Designing a nanobody against a cupin domain protein

The target is a cupin domain-containing protein from an Acidobacteriota bacterium.

Target sequence: MKHHKLAEIPEEHVTDLFSRRFFTGEKLTMAFLTIKQGSVVPLHRHESEQFSYCISGSLRFVIGGEELVLRAGELVEIPAWVPHEAVAEEDFTGIDVFAPIREDWANGTDDYLRRK

Starting nanobody, numbered sequentially along the chain: QVQLVESGGGLVQAGGSLRLSCAASGNLGDLYEVGWYRQTPGSQRELVATIGMILGGPAGNTNYVDSVKGRFTISGDNAKNTVYLQMSSLKPEDTAVYYCNLLRIDPKKIGTGEYWGQGTQVTVSS

Structure prediction before any mutation:
Amino acid sequence: MKHHKLAEIPEEHVTDLFSRRFFTGEKLTMAFLTIKQGSVVPLHRHESEQFSYCISGSLRFVIGGEELVLRAGELVEIPAWVPHEAVAEEDFTGIDVFAPIREDWANGTDDYLRRK
Amino acid sequence: QVQLVESGGGLVQAGGSLRLSCAASGNLGDLYEVGWYRQTPGSQRELVATIGMILGGPAGNTNYVDSVKGRFTISGDNAKNTVYLQMSSLKPEDTAVYYCNLLRIDPKKIGTGEYWGQGTQVTVSS
Repeated sequence: MKHHKLAEIPEEHVTDLFSRRFFTGEKLTMAFLTIKQGSVVPLHRHESEQFSYCISGSLRFVIGGEELVLRAGELVEIPAWVPHEAVAEEDFTGIDVFAPIREDWANGTDDYLRRK
Repeated sequence: QVQLVESGGGLVQAGGSLRLSCAASGNLGDLYEVGWYRQTPGSQRELVATIGMILGGPAGNTNYVDSVKGRFTISGDNAKNTVYLQMSSLKPEDTAVYYCNLLRIDPKKIGTGEYWGQGTQVTVSS
């Protein structure tokens, strides 16, 4: 058993408007996200299947060319290798879960594809 | 806009080789990523391989799905904005329509960056 407190996980500021705290298990990555109004998550794709859950606010996604506004209490599944992008038209907080783990996050190699 | 033209498909015996090409034209930006997907009837398109493309620079990082590692090689010619998929040791299970996909990367906005080619048939006979 491993127990973590979110406040003890280092906050990473991906951009001035986008921060995350995440931890990586053997098979899963789980992230807690803050994405402030105006932030764009650029178009990208990855091996990991992704669940995105909205805690507060909303996030506008384009997933495989289909648009969705994810609102508090809602969850979206993004299949492996499907291109996706998002914009926060209002402040958003939420949870992302990935399987398999996000190797690029663990290795710190994702910064040039996820800019501010 | 962006246009993608695939070529190089055809009929080949198991164990053989084919080289697919994806020529990209139009407003590609400075940074884009090209992927090859394949699809069989009644199934969803699945990724095969990706490569990053940088205007005026060397070809970027590559990714492969496990089923093609060691058999397929993705490469790019940034001067011609053309991406190649060299397929070797082909198996009947590689039979599919192969699609070129381009992501034009824009850090400022969404909805502007995904493009598909028309597809090219690859048929591997046993």

All structures and binding outcomes here are predictions, with no experimental measurements behind them.

The first step makes the binder replacements Val34Ala and Ile110Tyr, and predicted binding is reduced. In the parent sequence, the best design so far, Ile110 of CDR3 rests against target Arg60, Glu85, Ala86 and Val87, while Val34 of CDR1 only grazes target Arg45. The variant cannot be placed reliably on the target, so there are no new contacts to compare, and it is dropped.

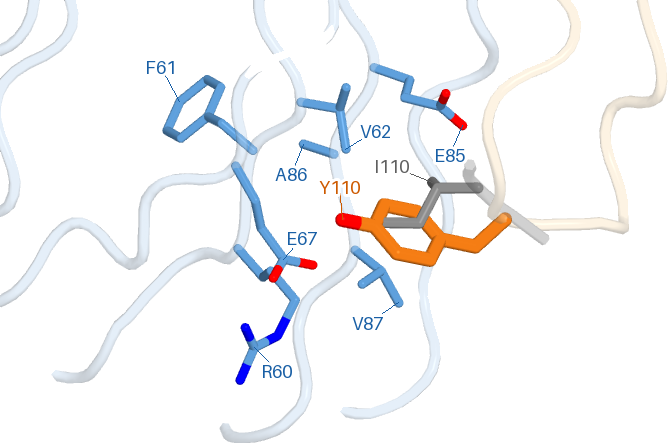
Ile110Tyr is shown with the old side chain in gray, the new one in orange and target residues, including Arg60, Glu85 and Val87, in blue. In every panel, a dashed line is a polar contact in that particular model; only those that persist from model to model count as bonds in the text.

The next step combines Val34Asp, Pro107Tyr and Ile110Tyr, and is disfavored by the calculation. Pro107 of CDR3 had been lying against target Arg115. Two bulky rings may be hard to accommodate in this loop, but no dependable binding mode emerges to confirm that.

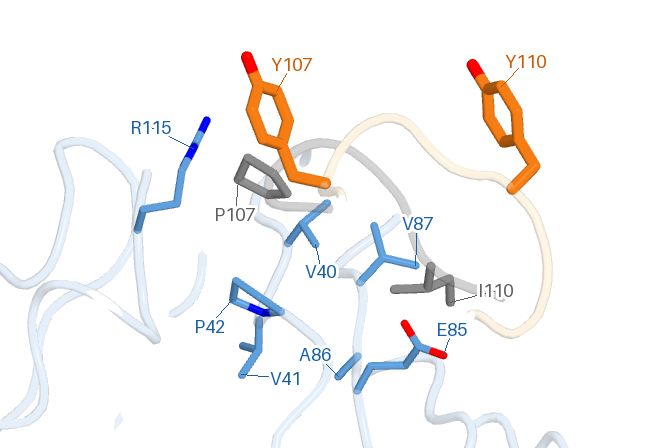
Ile110Tyr and Pro107Tyr are overlaid on the parent's pose near target Pro42, Glu85, Val87 and Arg115.

With Arg104Lys and Thr112Ser, both in CDR3, the modelled interaction gets stronger. Lysine keeps the positive charge and the faint contact with target Leu43, and serine just reaches target Glu85, where threonine had no consistent partner. Such marginal contacts do not explain the gain. Both replacements enter the parent sequence.

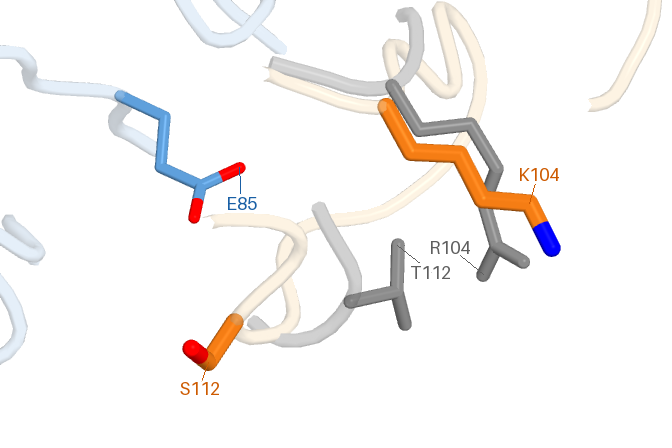
Arg104Lys and Thr112Ser are shown with target Glu85.

Glu33Asp, Pro107Phe and Ile110Arg together are predicted to be very harmful. In the parent, Glu33 of CDR1 forms a salt bridge with target Arg45, and Pro107 leans on target Arg115 and Lys116. Arginine at 110 would bring a positive charge near target Arg60, a plausible cost, although the variant gives no trustworthy complex in which to check it.

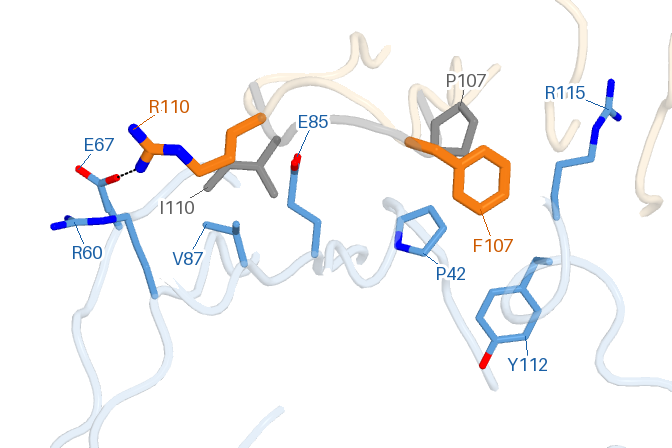
Ile110Arg and Pro107Phe appear with target Pro42, Arg60, Glu85 and Arg115.

Lys104Thr, Ile110Val and Gly111Asp follow, and predicted binding is greatly reduced. The nanobody's placement becomes uncertain. Valine offers less surface to the target patch around Val87, and aspartate adds a negative charge where Gly111 lay close to target Glu85. Either could contribute, as could losing Lys104 beside target Leu43.

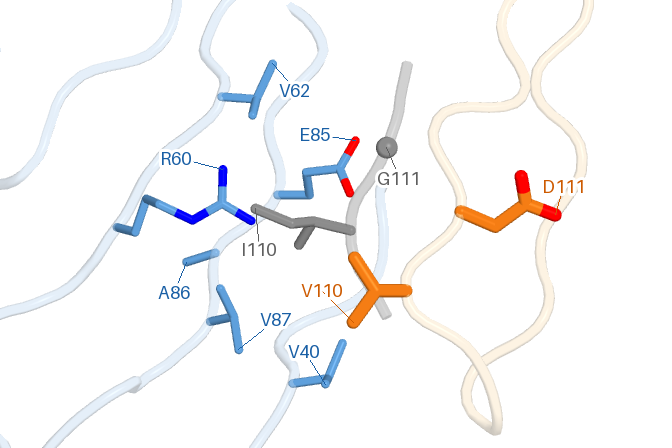
Ile110Val and Gly111Asp are drawn with target Arg60, Glu85, Ala86 and Val87.

The combination of Glu33Asp, Leu55Ile and Pro107Arg is favored by the calculation. Asp33 keeps the salt bridge to target Arg45, and position 55 in CDR2 has no lasting target contact before or after. Arg107 lies along target Pro42 and Arg115 and hydrogen bonds to the target backbone at Tyr112 and Arg115. Those bonds, which proline cannot donate, may outweigh the nearby like charge of Arg115, though this step does not isolate them. Binder Leu31 also shifts from target Arg115 to Tyr112. All three replacements are carried forward.

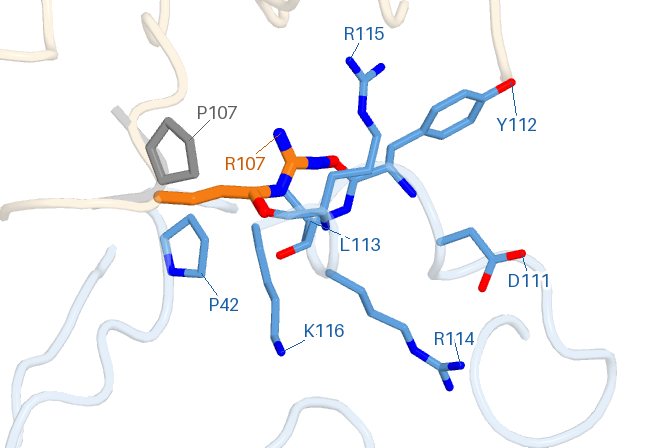
Pro107Arg is shown with target Pro42 and the stretch from Asp111 to Lys116.

Gly52Leu, alone in CDR2, improves predicted binding. Glycine made no regular contact, whereas leucine brushes target Asp111 and Tyr112, and binder Leu31 returns from target Tyr112 to Arg115. Leucine may fill a little space or stiffen the loop, but the light contacts leave the reason open. It joins the parent sequence.

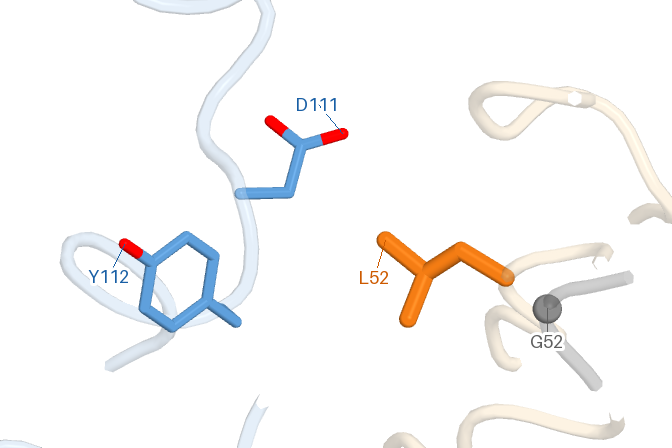
Gly52Leu appears beside target Asp111 and Tyr112.

Val34Thr with Asn101Gly makes the modelled interaction much weaker. Asn101 of CDR3 hydrogen bonds to target Arg45 in the parent, and glycine has no side chain to offer. That loss is a likelier cause than altering the glancing contact at 34, but the two are not separated, and no convincing complex is obtained.

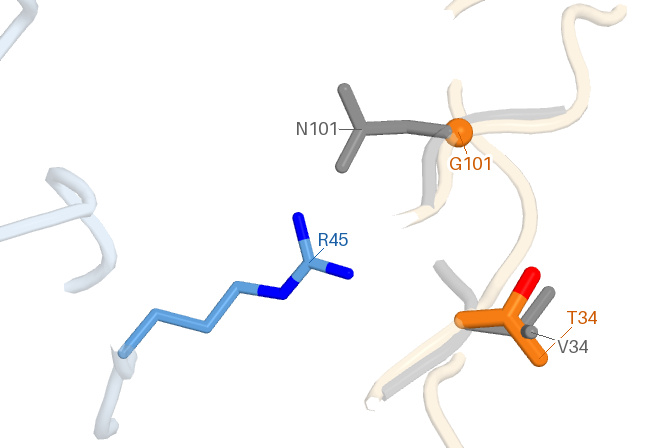
Asn101Gly and Val34Thr are superimposed on the parent's pose beside target Arg45.

The calculation strongly disfavors the next set, Val34Leu, Leu103Gly and Lys108Arg. Leu103 of CDR3 nestles among target Leu43, His44, Arg45 and Pro83, while Val34 and Lys108 merely skim target Arg45 and Val40, respectively. The variant has no well-defined docking position, and stripping away the leucine's packing is the most plausible reason.

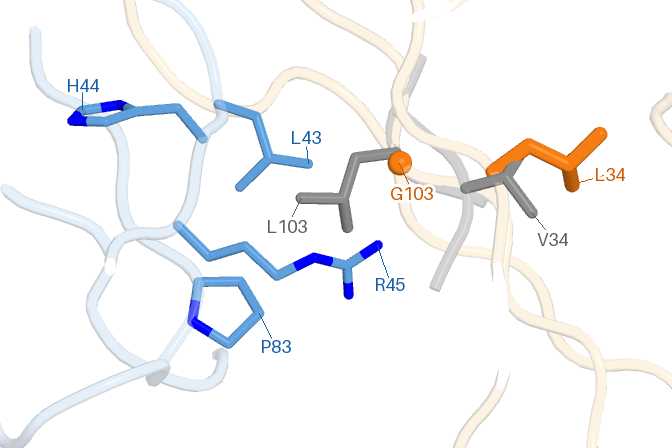
Leu103Gly and Val34Leu are laid onto the parent's pose with target Leu43, His44, Arg45 and Pro83.

With Asp33Gly, Arg107Gln and Gly113Trp, predicted binding falls sharply. This step removes the acid that pairs with target Arg45 and the arginine that bonds to the target backbone at Asp111, Tyr112 and Arg115. It also puts a large ring where glycine sat near target Leu43. The resulting model is too uncertain to apportion the loss.

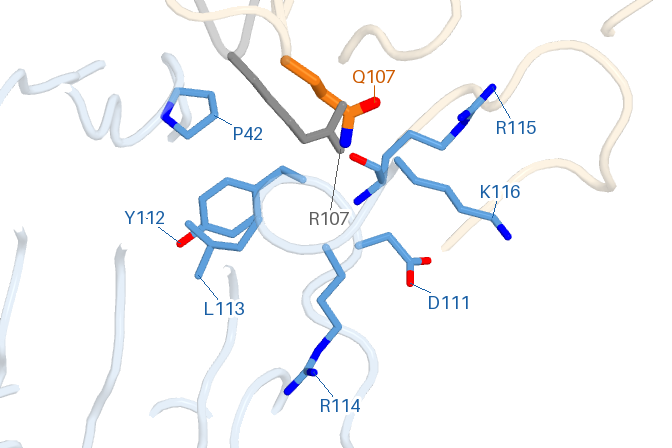
Arg107Gln is overlaid on the parent's pose with target Pro42 and Asp111 through Lys116.

Ile110Tyr, now on its own, is predicted to be harmful. Tyrosine keeps the contacts with target Arg60, Glu85, Ala86 and Val87, reaches Val62 and hydrogen bonds to Glu67. Binder Leu31, Arg107 and Ser112 gain contacts too, so the contacts do not explain the result. Perhaps this patch suits a compact aliphatic group better than a ring whose hydroxyl must shed water. Ile110 stays.

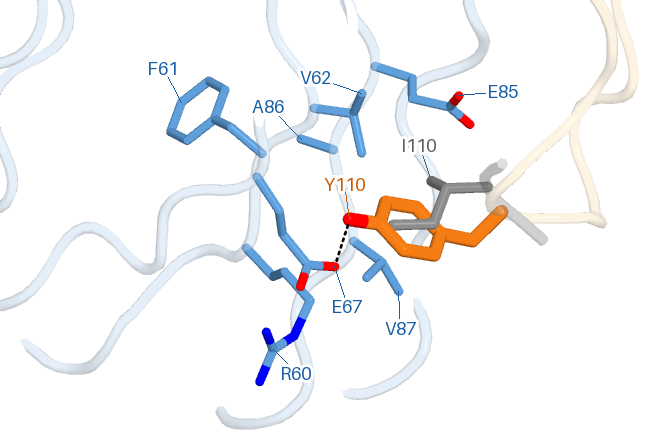
Ile110Tyr is drawn with target Arg60, Val62, Glu67, Glu85 and Val87.

After Val34Gln, Leu52Tyr and Leu103Ile, the modelled interaction gets weaker. Gln34 and Tyr52 touch the target only lightly. Ile103 retains target Leu43, Arg45 and Pro83 but loses His44, suggesting that branching closer to the backbone fits less well here. Binder Leu31 also loses its contact with target Arg115, and binder Asn61 its hydrogen bond to the backbone of target Thr109.

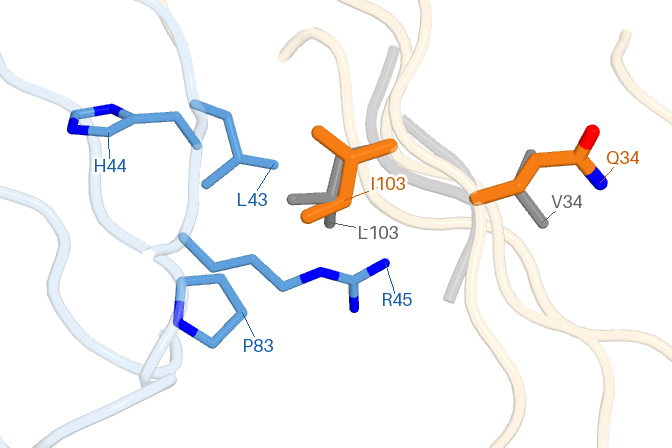
Leu103Ile and Val34Gln appear with target Leu43, His44, Arg45 and Pro83.

Asp33Glu, Val34Trp and Lys104Ile together are predicted to be helpful. The longer Glu33 keeps the salt bridge with target Arg45 and adds a backbone hydrogen bond to it, while Trp34 and Ile104 remain at the fringe. Elsewhere, binder Tyr37 and Arg107 gain bonds to the target backbone at Trp81 and Arg114, respectively, and binder Glu114 meets target Pro83, although binder Leu31 and Asn61 lose contacts. The interface seems to settle differently, with no single replacement demonstrably responsible. All three pass into the parent sequence.

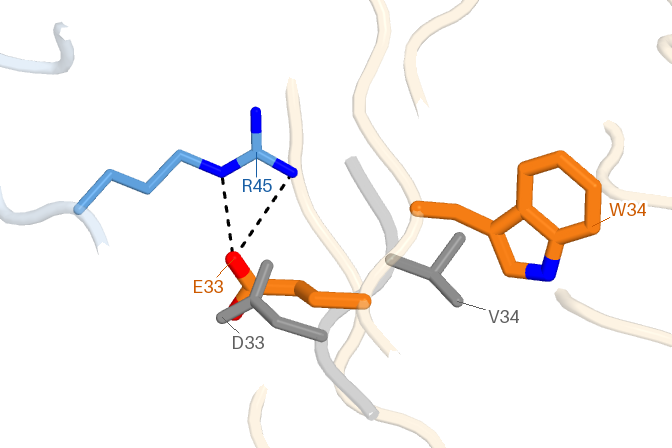
Asp33Glu and Val34Trp are shown with target Arg45.

Asp30Pro, Gly35Ser and Leu103Phe greatly reduce predicted binding. Asp30 and Gly35 of CDR1 had only slight contacts, with target Lys116 and Arg45, respectively. Phenylalanine may overfill the leucine's site, or the other replacements may distort CDR1. Without a credible bound structure, both remain guesses.

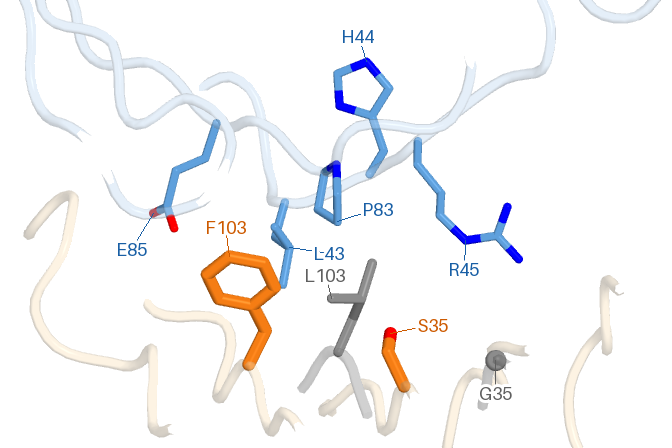
Leu103Phe and Gly35Ser are drawn with target Leu43, His44, Arg45, Pro83 and Glu85.

The single replacement Asp106Ile in CDR3 is strongly disfavored by the calculation. Aspartate only grazes target Val40 and Pro42, and isoleucine makes no persistent contact. Yet binder Glu33 loses its backbone hydrogen bond to target Arg45, and Arg107 its bond to the backbone of target Arg114. The aspartate may therefore act indirectly, by holding the loop in shape.

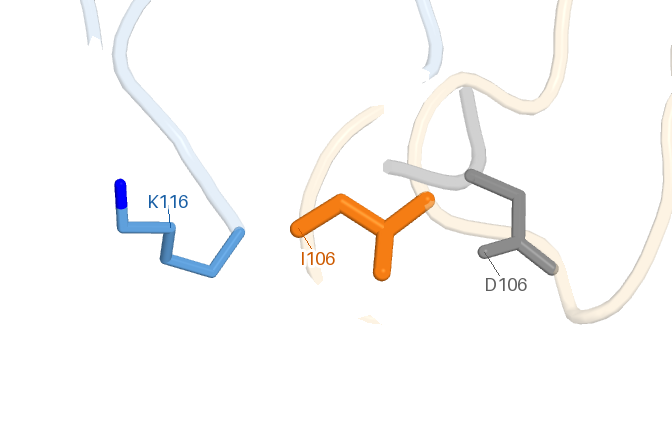
Asp106Ile is shown with target Lys116.

Arg107Asp makes the modelled interaction far weaker. Arginine stretches across target Pro42, Arg114, Arg115 and Lys116, bonding to the backbone of both arginines. Aspartate manages only faint contacts, and a regained contact between binder Leu31 and target Arg115 does not compensate. An acid might look attractive beside this basic segment, but reach and hydrogen bond donation appear to matter more than opposite charge.

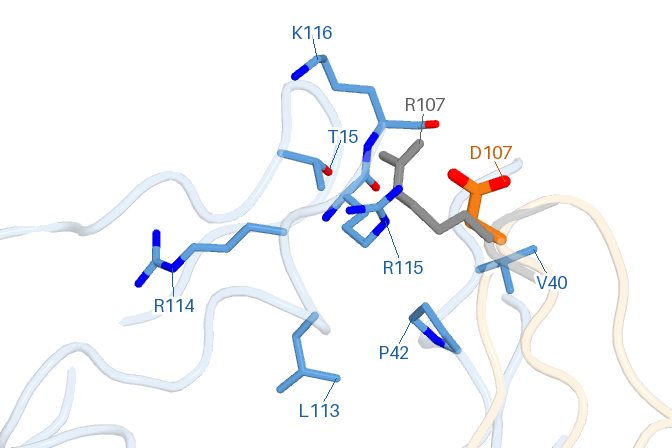
Arg107Asp appears with target Val40, Pro42, Arg114, Arg115 and Lys116.

Trp34Val, Asp106Asn and Lys109Arg are predicted to be very harmful as a set. Each position keeps its light target contacts: 34 with Arg45, 106 with Val40 and Pro42, and 109 with Val40 and Glu85. Only binder Glu33's backbone hydrogen bond to target Arg45 disappears, which hardly accounts for so large a drop. The result fits a structural role for Asp106, though the other replacements may contribute.

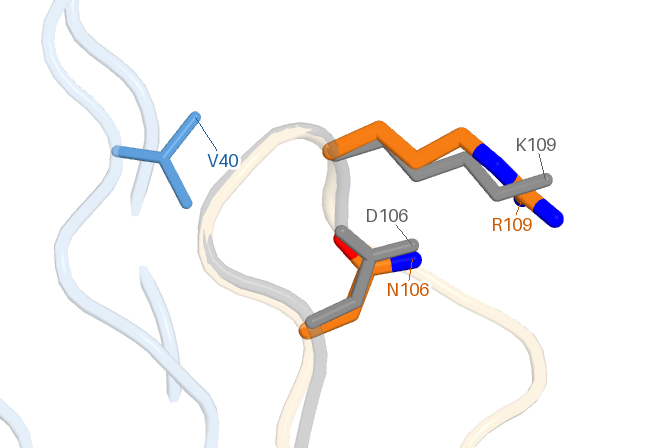
Asp106Asn and Lys109Arg are shown with target Val40.

The best design overall is the one produced by Asp33Glu, Val34Trp and Lys104Ile. It differs from the start by Val34Trp, Gly52Leu, Leu55Ile, Arg104Ile, Pro107Arg and Thr112Ser, with position 33 back at glutamate. Its predicted binding is greatly improved over the start, and its interface is modelled with confidence.

Final sequence: QVQLVESGGGLVQAGGSLRLSCAASGNLGDLYEWGWYRQTPGSQRELVATILMIIGGPAGNTNYVDSVKGRFTISGDNAKNTVYLQMSSLKPEDTAVYYCNLLIIDRKKIGSGEYWGQGTQVTVSS

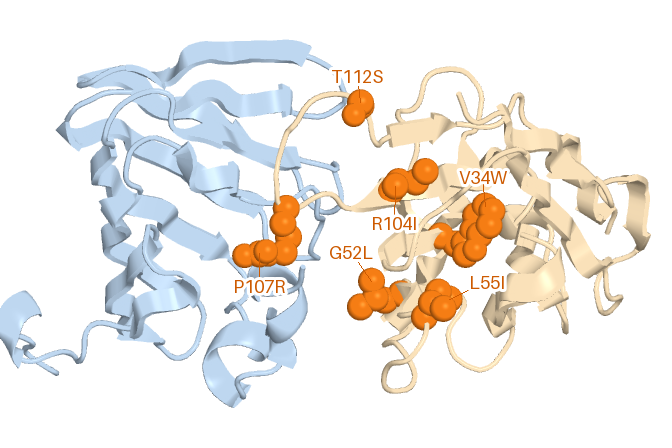
The whole final complex has the target in pale blue and the binder in pale orange, with side chains that differ from the start as orange spheres.

The predictions favor a binder that surrounds target Arg45 with an acid at 33, hydrogen bonds from Tyr37 and Asn101, and packing from Thr50 and Leu103, while framework Tyr37, Leu47 and Asn63 engage target Trp81. In CDR3 they favor aliphatic side chains of particular shape, leucine at 103 and isoleucine at 110, and a long hydrogen bond donor, arginine, at 107 to reach the target backbone around Arg115. Leucine at 52 and aspartate at 106 are also preferred despite making little direct contact.

The clearest things to avoid, each computed to be harmful alone, are aspartate at 107, isoleucine at 106 and tyrosine at 110. Removing the side chains at 33, 101 or 103, or enlarging the glycines at 35, 111 or 113, also looks unfavorable, though that evidence comes only from combined replacements.